Design review of a minibinder against flagellar assembly factor FliW

Target, FliW from a Myxococcales bacterium: MGGSRSETKDSEMKIESARFGTIELEATELIYFPAGVIGFPEETAFALIRHGDSPCIGWLQSVKTPEIAFPVVSVHGLGVEYPDVPLETALEMANLGDIGDEIAVMAMLSAQRGQPATVNLMAPIIVNVTTRRAMQMHLEGTRYSTRELFVLPRETTANDPTMAMDKNAPVQASTVAAE

Starting binder, 65 residues: RNLEILAVRFQADGTFILVYRRNGVVYIESDLDDANVDELFSPEEAEEVKAARDAVKKYLEDQLQ

Here is the predicted structure of the unmutated complex.
Amino acid sequence: MGGSRSETKDSEMKIESARFGTIELEATELIYFPAGVIGFPEETAFALIRHGDSPCIGWLQSVKTPEIAFPVVSVHGLGVEYPDVPLETALEMANLGDIGDEIAVMAMLSAQRGQPATVNLMAPIIVNVTTRRAMQMHLEGTRYSTRELFVLPRETTANDPTMAMDKNAPVQASTVAAE
Amino acid sequence: RNLEILAVRFQADGTFILVYRRNGVVYIESDLDDANVDELFSPEEAEEVKAARDAVKKYLEDQLQ
């Protein structure tokens, strides 16, 4: 005589993106930045729009401001480490999680037409995966660059461009391509 | 020859974003249409880019059926 009983509550929400149109998502998919991001202190809630897996690129879309979206890359996919930078401790000291919580680290991308993309490694975005709370910290006085060349090493199994495109075209059911 | 297309993403206005790699280095182009693809790429590469865009468009259309 048992069974856990959990009624699903409808927590779907819609946000507007100037770049991607109307996006349907679960409220549990949001990432909260209580102090905002650098240059945008009042932007405290973002949706991470990802396209599955490789190349680890996504967009942080502001919940409240449709025109604000930042391209980001997972630094793990870049093979970048932050030795001697206590990222978990920084989150704990900012009251955004506990030591031992799982974290994800992203970096903002910058791109200009016809130029290689660059990665800002000096201002990582650190997300507590458990609490969905995040901060952007500034690593002044370190060796990290604001304009690192975006290099993505070739995968040993990435020999089928058609397969890569299929994996890179994940579906939002409410795509906004004009019809 | 060294162009590797990593992602195509449509934007609300009907243009697209292209993420590609050339000799390990990643490029991100936004707001692409046929004209600026033809400006940015050789004819052979532009054909490859447009084919990839069309394949992604077809995949997305098939998912909505």

The site is made mostly of FliW loops, around R19, H51, R113 and R154, together with the strand residues I57, W59 and L109. The binder meets it mainly with three strands. Strand 1 lies against target R19 and H51, strand 2 reaches target F20 and W59, and strand 3 runs along target residues 113 to 117. Every structure and every change in binding described here is computed, and none is measured. The starting binder is the first lead, and each design is built on the current lead and compared with it.

The first design combines R21G in strand 2 with E29K in strand 3, and its predicted hold on the target is far looser. In the lead, binder R21 hydrogen-bonds to the backbone of target L152 and P153, while binder E29 forms a salt bridge with target R113. Glycine removes the first side chain, and lysine sets a positive charge beside an arginine. Either could explain why no reliable binding arrangement emerges.

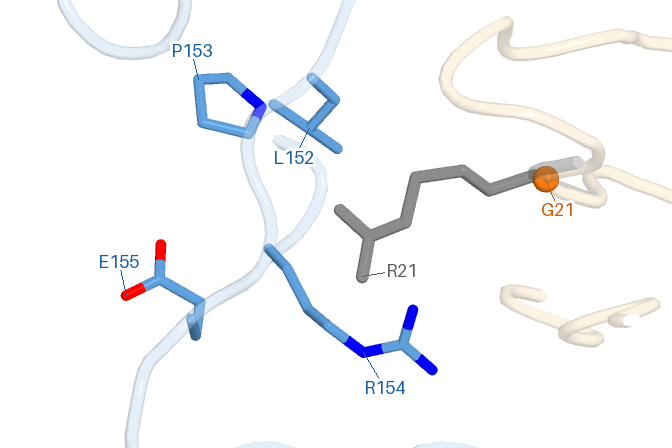
R21G laid onto the lead's pose near target L152, P153 and R154, with the old side chain gray, the new one orange and target residues blue. Each close-up shows one of several predicted models, with close polar atoms joined by dashes; some don't hold up in repeat predictions, and the text doesn't count them.

With R9Y in strand 1 and V25L in strand 3, the binder is predicted to grip better. Binder R9 rests against target H51, whereas tyrosine also reaches W59 and Q172, plausibly because a ring suits these aromatic neighbors. Binder L25 keeps target P116 but gives up L149, and binder G24 loses its backbone hydrogen bond to target L152. The gain cannot be assigned to one replacement, and both enter the current lead.

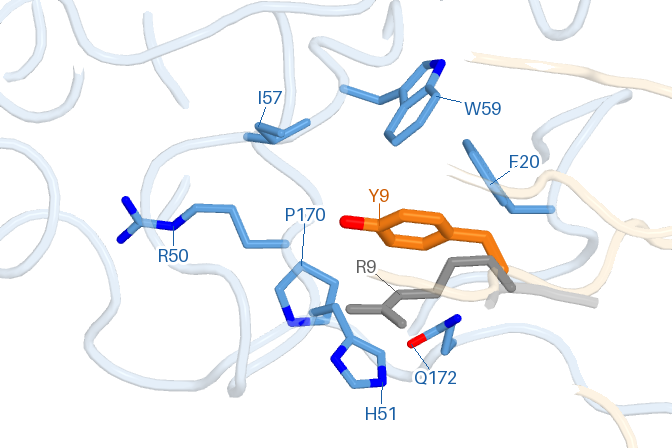
R9Y with target H51, W59 and Q172.

V8D with Y9F, both in strand 1, is expected to weaken binding greatly, and the complex cannot be modelled with confidence. Binder V8 only grazes target H51 and Q172, and phenylalanine at 9 keeps the ring that meets H51 and W59. Aspartate favors strands much less than valine does, which makes V8D the likelier cause, although the lost tyrosine hydroxyl is not ruled out.

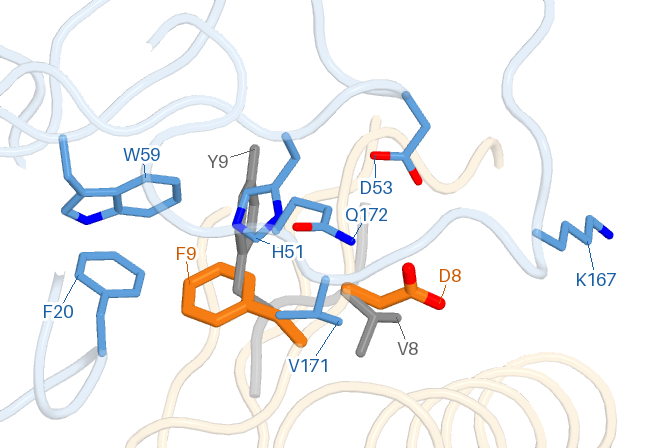
V8D and Y9F near target H51, W59 and Q172.

When E29F is the only replacement, the modelled hold loosens sharply and no dependable pose remains. Binder E29 lies along target R113, pairs with its charge and hydrogen-bonds to the backbone of G114. Phenylalanine offers surface but can make neither polar interaction, which suggests that the carboxylate anchors this part of strand 3.

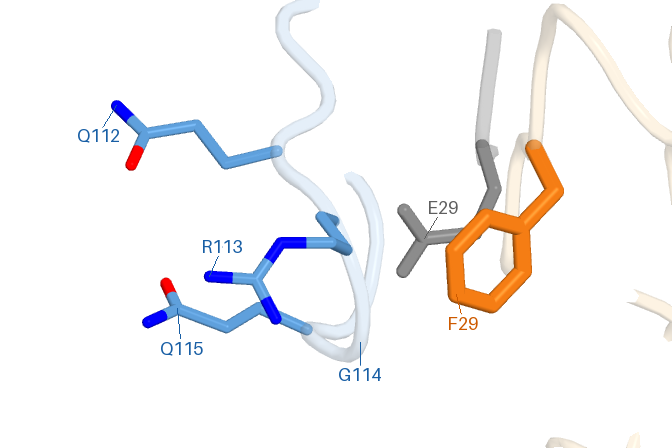
E29F beside target R113 and G114.

The predicted interaction between the target and the K57Q variant is essentially unaffected. Binder position 57 sits in helix 2, where neither lysine nor glutamine keeps up a contact with FliW, so its charge appears to matter little. The lead keeps K57.

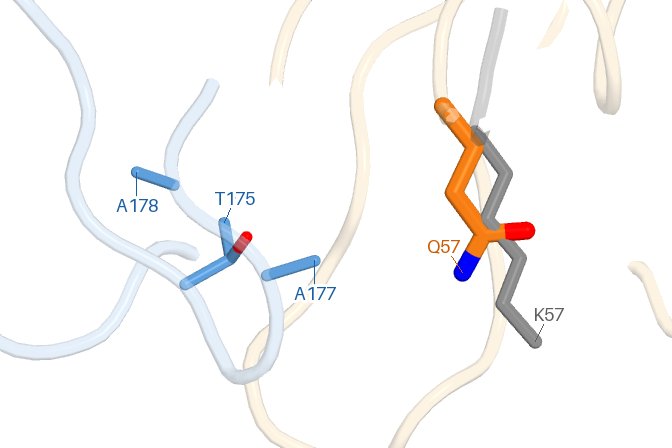
K57Q with target T175, A177 and A178.

Judged against the current lead, the variant with I28A and L32Y has a far looser computed hold and no trustworthy placement. Binder I28, in strand 3, nestles against target A111 and A117, and alanine is probably too short to fill that nonpolar space. Binder L32, in the following loop, only skims target R113, but a bulky tyrosine there could also be disruptive.

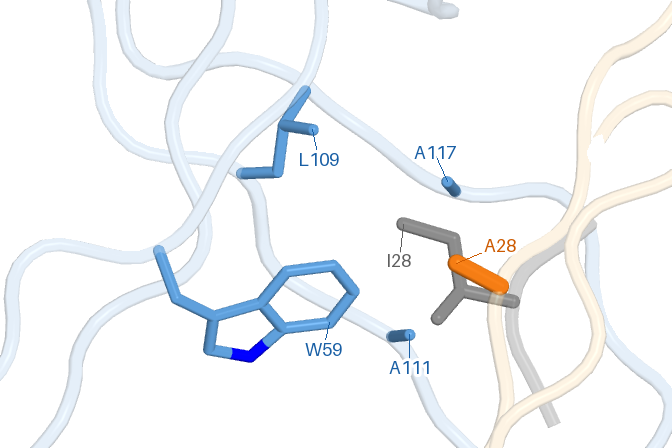
I28A laid onto the lead's pose near target L109, A111 and A117.

With R1S and Y9I, the binder is expected to grip the target better. Binder position 1 has no lasting target contact before or after. Isoleucine at 9 keeps target H51 and W59 while letting go of Q172, so neither a ring nor that extra reach seems necessary. A branched, strand-favoring side chain may simply sit better here, though R1S could contribute. Both replacements join the current lead.

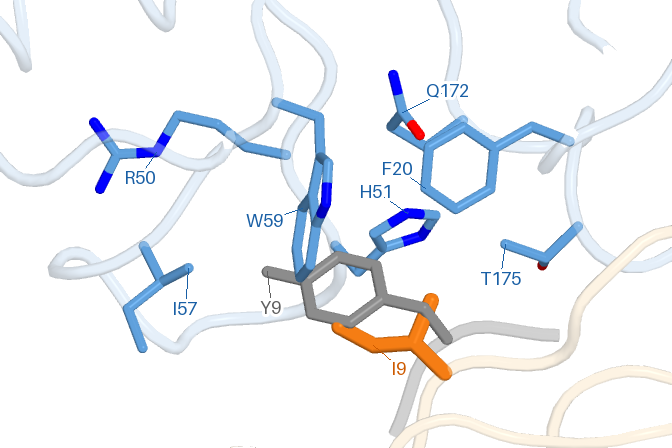
Y9I with target H51, W59 and Q172.

I5V is expected to leave binding about as it is. Although binder position 5 belongs to strand 1, neither side chain engages FliW steadily, and valine preserves the branched, nonpolar character of isoleucine. The lead retains I5.

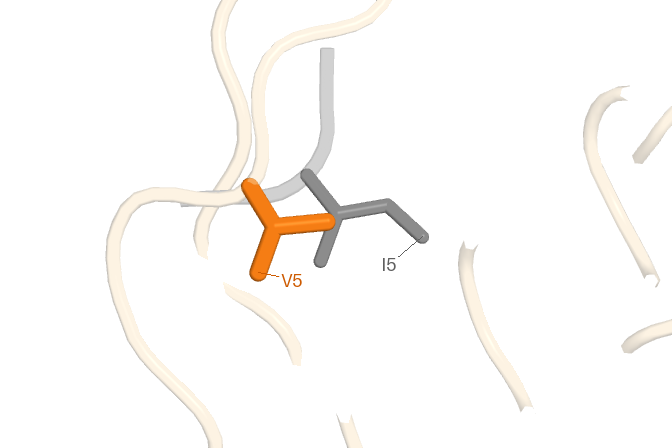
I5V, with no target residue close enough to be drawn.

Once Q11M and N36Y are present, the predicted hold loosens greatly. Methionine at binder position 11, in strand 1, still touches target R19 but loses the glutamine's hydrogen bond to it. In helix 1, tyrosine at 36 leans on target R113, which asparagine hardly reaches. The pose shifts, and binder I9, V26 and I28 pick up target F20, L152 and L109, respectively. These added contacts apparently do not make up for the lost bond or the displacement.

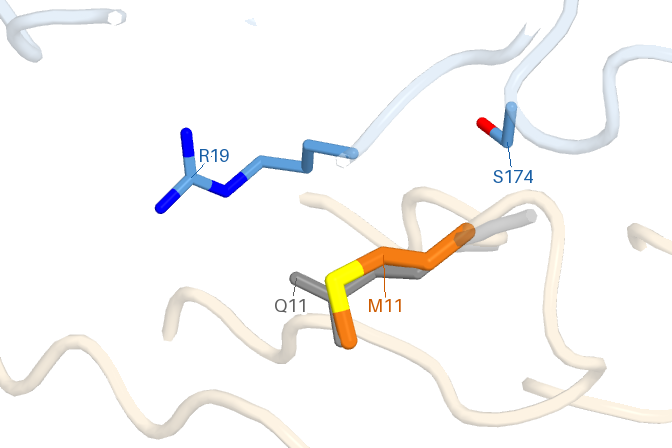
Q11M with target R19 and S174.

The computed interaction suffers badly in the design carrying Q11H and E29H, which finds no convincing pose. Both replacements alter a partner of a target arginine, binder Q11 at R19 and binder E29 at R113. Histidine can hydrogen-bond, but it has a different reach and no negative charge. The loss at 29 may be enough, given E29F, so this says little about histidine at 11.

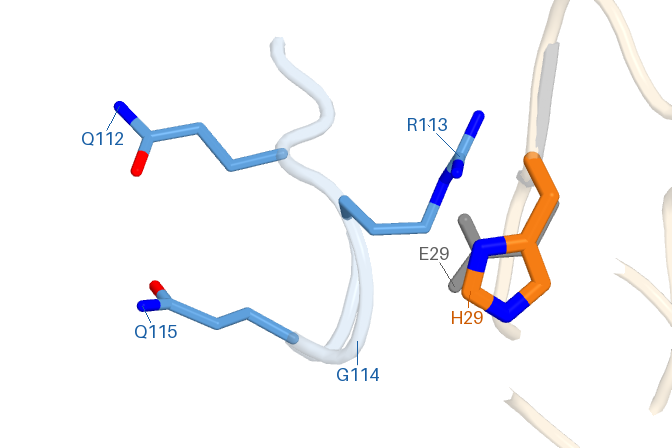
E29H laid onto the lead's pose near target R113 and G114.

Against the current lead, the variant with R21Y and I28V has a looser predicted hold. Tyrosine at binder position 21 lies against target L152 and R154 and removes a positive charge close to R154, but it forfeits the hydrogen bond to the L152 backbone. Valine at 28 only brushes target A111 and A117, where isoleucine fits closely. As with I28A, a shorter side chain accompanies a loss, but again a second replacement clouds the cause.

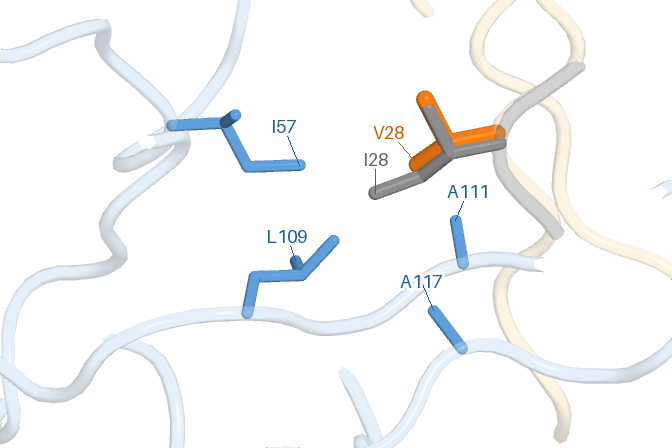
I28V with target L109, A111 and A117.

With V26K, the binder is predicted to grip far worse, and its position on FliW becomes uncertain. Binder V26, in strand 3, makes a backbone hydrogen bond with target A117 and rests its side chain on F150. Lysine probably forces a charge into this nonpolar spot and unsettles the backbone pairing along with it.

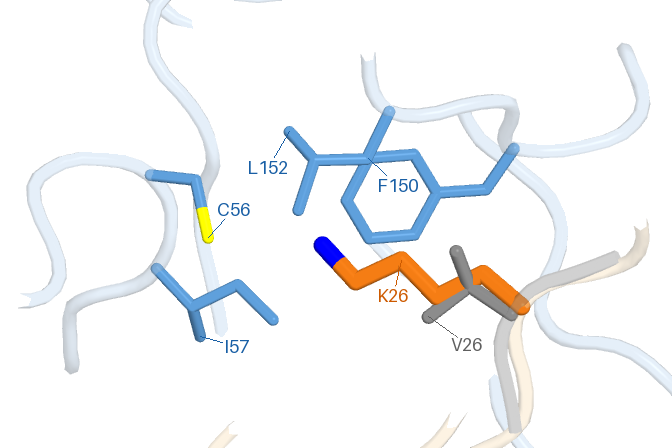
V26K laid onto the lead's pose near target I57, F150 and L152.

V19I, in strand 2, is expected to improve binding. Both valine and isoleucine at this binder position contact target I57, and binder V26 now also reaches target L152. The extra carbon likely fills the hydrophobic interface more snugly while keeping the branching that suits a strand. As the only replacement, V19I earns the credit and is carried into the current lead.

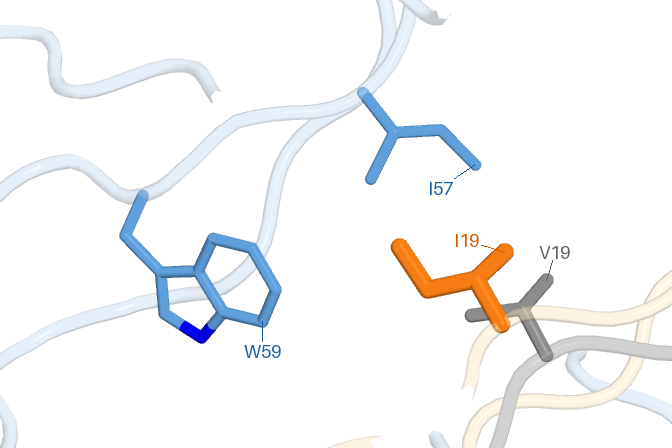
V19I with target I57 and W59.

With Y59F in place, the modelled hold stays about the same. Binder position 59, in helix 2, has no persistent target contact with either ring, so the hydroxyl appears to add little at the interface. Y59 stays in the lead.

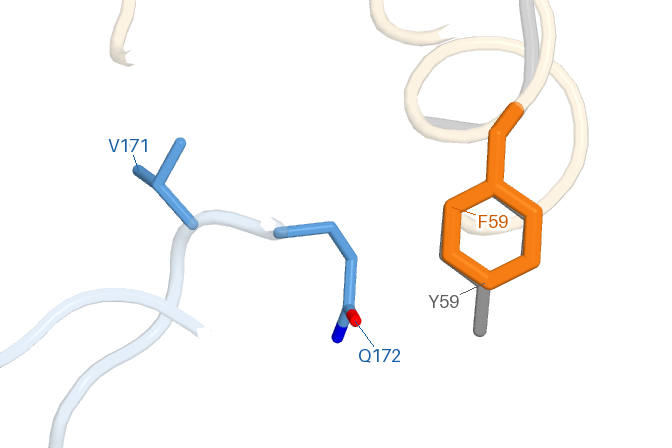
Y59F with target V171 and Q172.

The predicted interaction suffers when Q11A is combined with Y27F. Alanine at binder position 11 loses the hydrogen bond to target R19 and scarcely touches it, and a new salt bridge from binder D31 to that arginine does not appear to compensate. Phenylalanine at 27, in strand 3, covers target G114, Q115 and P116 just as tyrosine does. The contacts point toward Q11A, without excluding Y27F.

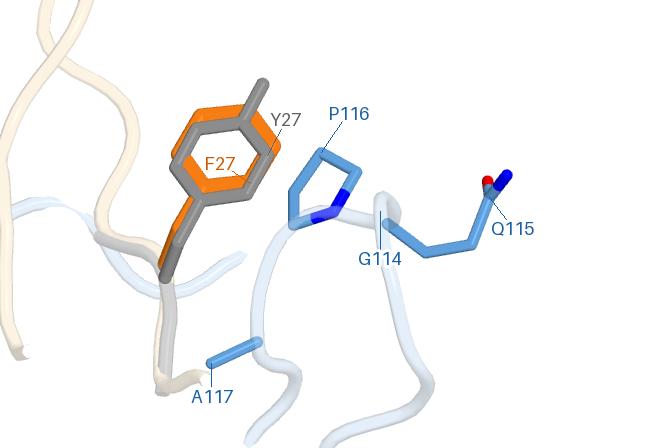
Y27F with target G114, Q115 and P116.

Compared with the current lead, the design pairing E4Q with Y27F has a looser computed hold. Glutamine at binder position 4, in strand 1, loses the salt bridge to target R154. Binder F27 again preserves the ring's contacts, and binder I28 gains target A111. The lost charge pair is a natural explanation, but both designs containing Y27F fall back, so the missing hydroxyl may also carry a cost.

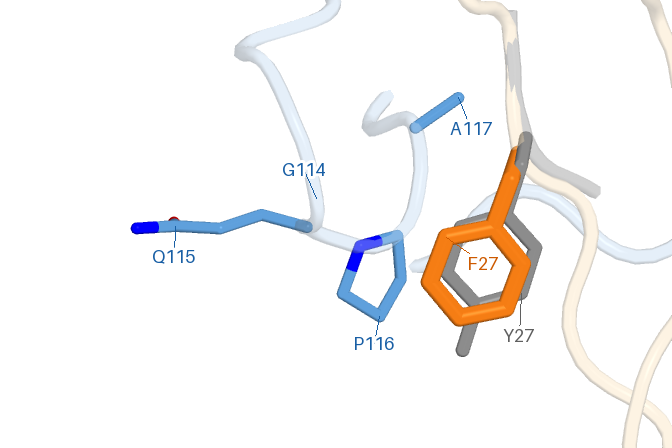
Y27F beside target G114, Q115, P116 and A117.

With I5V and E29M, the binder is predicted to grip far worse and has no well-defined pose. I5V makes little difference on its own in the earlier design, which points to E29M. Methionine is long and flexible enough to lie along target R113, yet it cannot supply the salt bridge or the glutamate's hydrogen bond to G114. The missing carboxylate fits every replacement tried at 29.

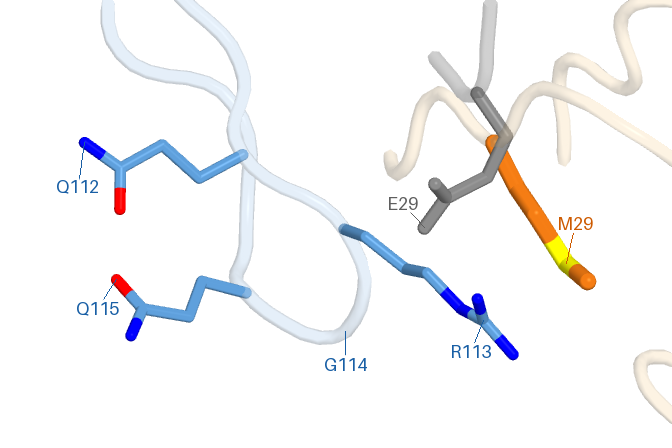
E29M beside target R113 and G114.

I9L together with N36W is expected to leave binding roughly unchanged. Binder L9 keeps target H51 and W59, binder W36 settles against target R113, and binder I19 gains target W59. The added contact brings no clear benefit, unless the two replacements offset each other. A large ring at 36 can evidently be accommodated, which hints that Q11M matters more than N36Y in the earlier pair. Neither I9L nor N36W is kept.

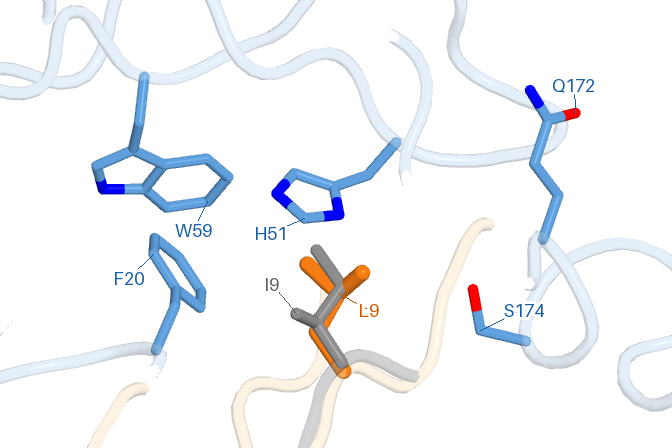
I9L with target F20, H51 and W59.

The best design overall is the lead established by V19I, differing from the start by R1S, R9I, V19I and V25L. Its interface is modelled with confidence, and its predicted binding is far better than that of the starting binder.

Final binder: SNLEILAVIFQADGTFILIYRRNGLVYIESDLDDANVDELFSPEEAEEVKAARDAVKKYLEDQLQ

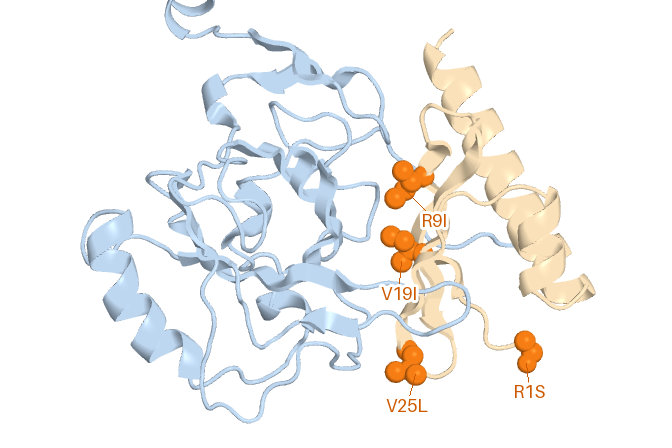
The final complex, with the target pale blue, the binder pale orange and the side chains that differ from the start as orange spheres.

The predictions favor a binder that brings nonpolar strand residues to the center of this site. That means isoleucine at 9 against target H51 and W59, with leucine a possible alternative, isoleucine at 19 against I57, and valine at 26 against F150 and L152. Isoleucine at 28 near target A117 and tyrosine at 27 over G114 to P116 are best retained, though neither is tested alone. Binder I17, against target F20 and W59, and the backbone bonds from binder A12 to target R19 and binder V26 to target A117 complete the modelled fit.

Around that center, the predictions favor polar partners for the target's arginines. Glutamate at 29, facing R113, has the strongest support, followed by glutamine at 11 for R19 and glutamate at 4 for R154. They argue against losing the acid at 29 or placing lysine at 26 and, less certainly, against aspartate at 8, a shorter side chain at 28, or glycine or tyrosine at 21. Conservative replacements at binder positions 5, 57 and 59 make little predicted difference.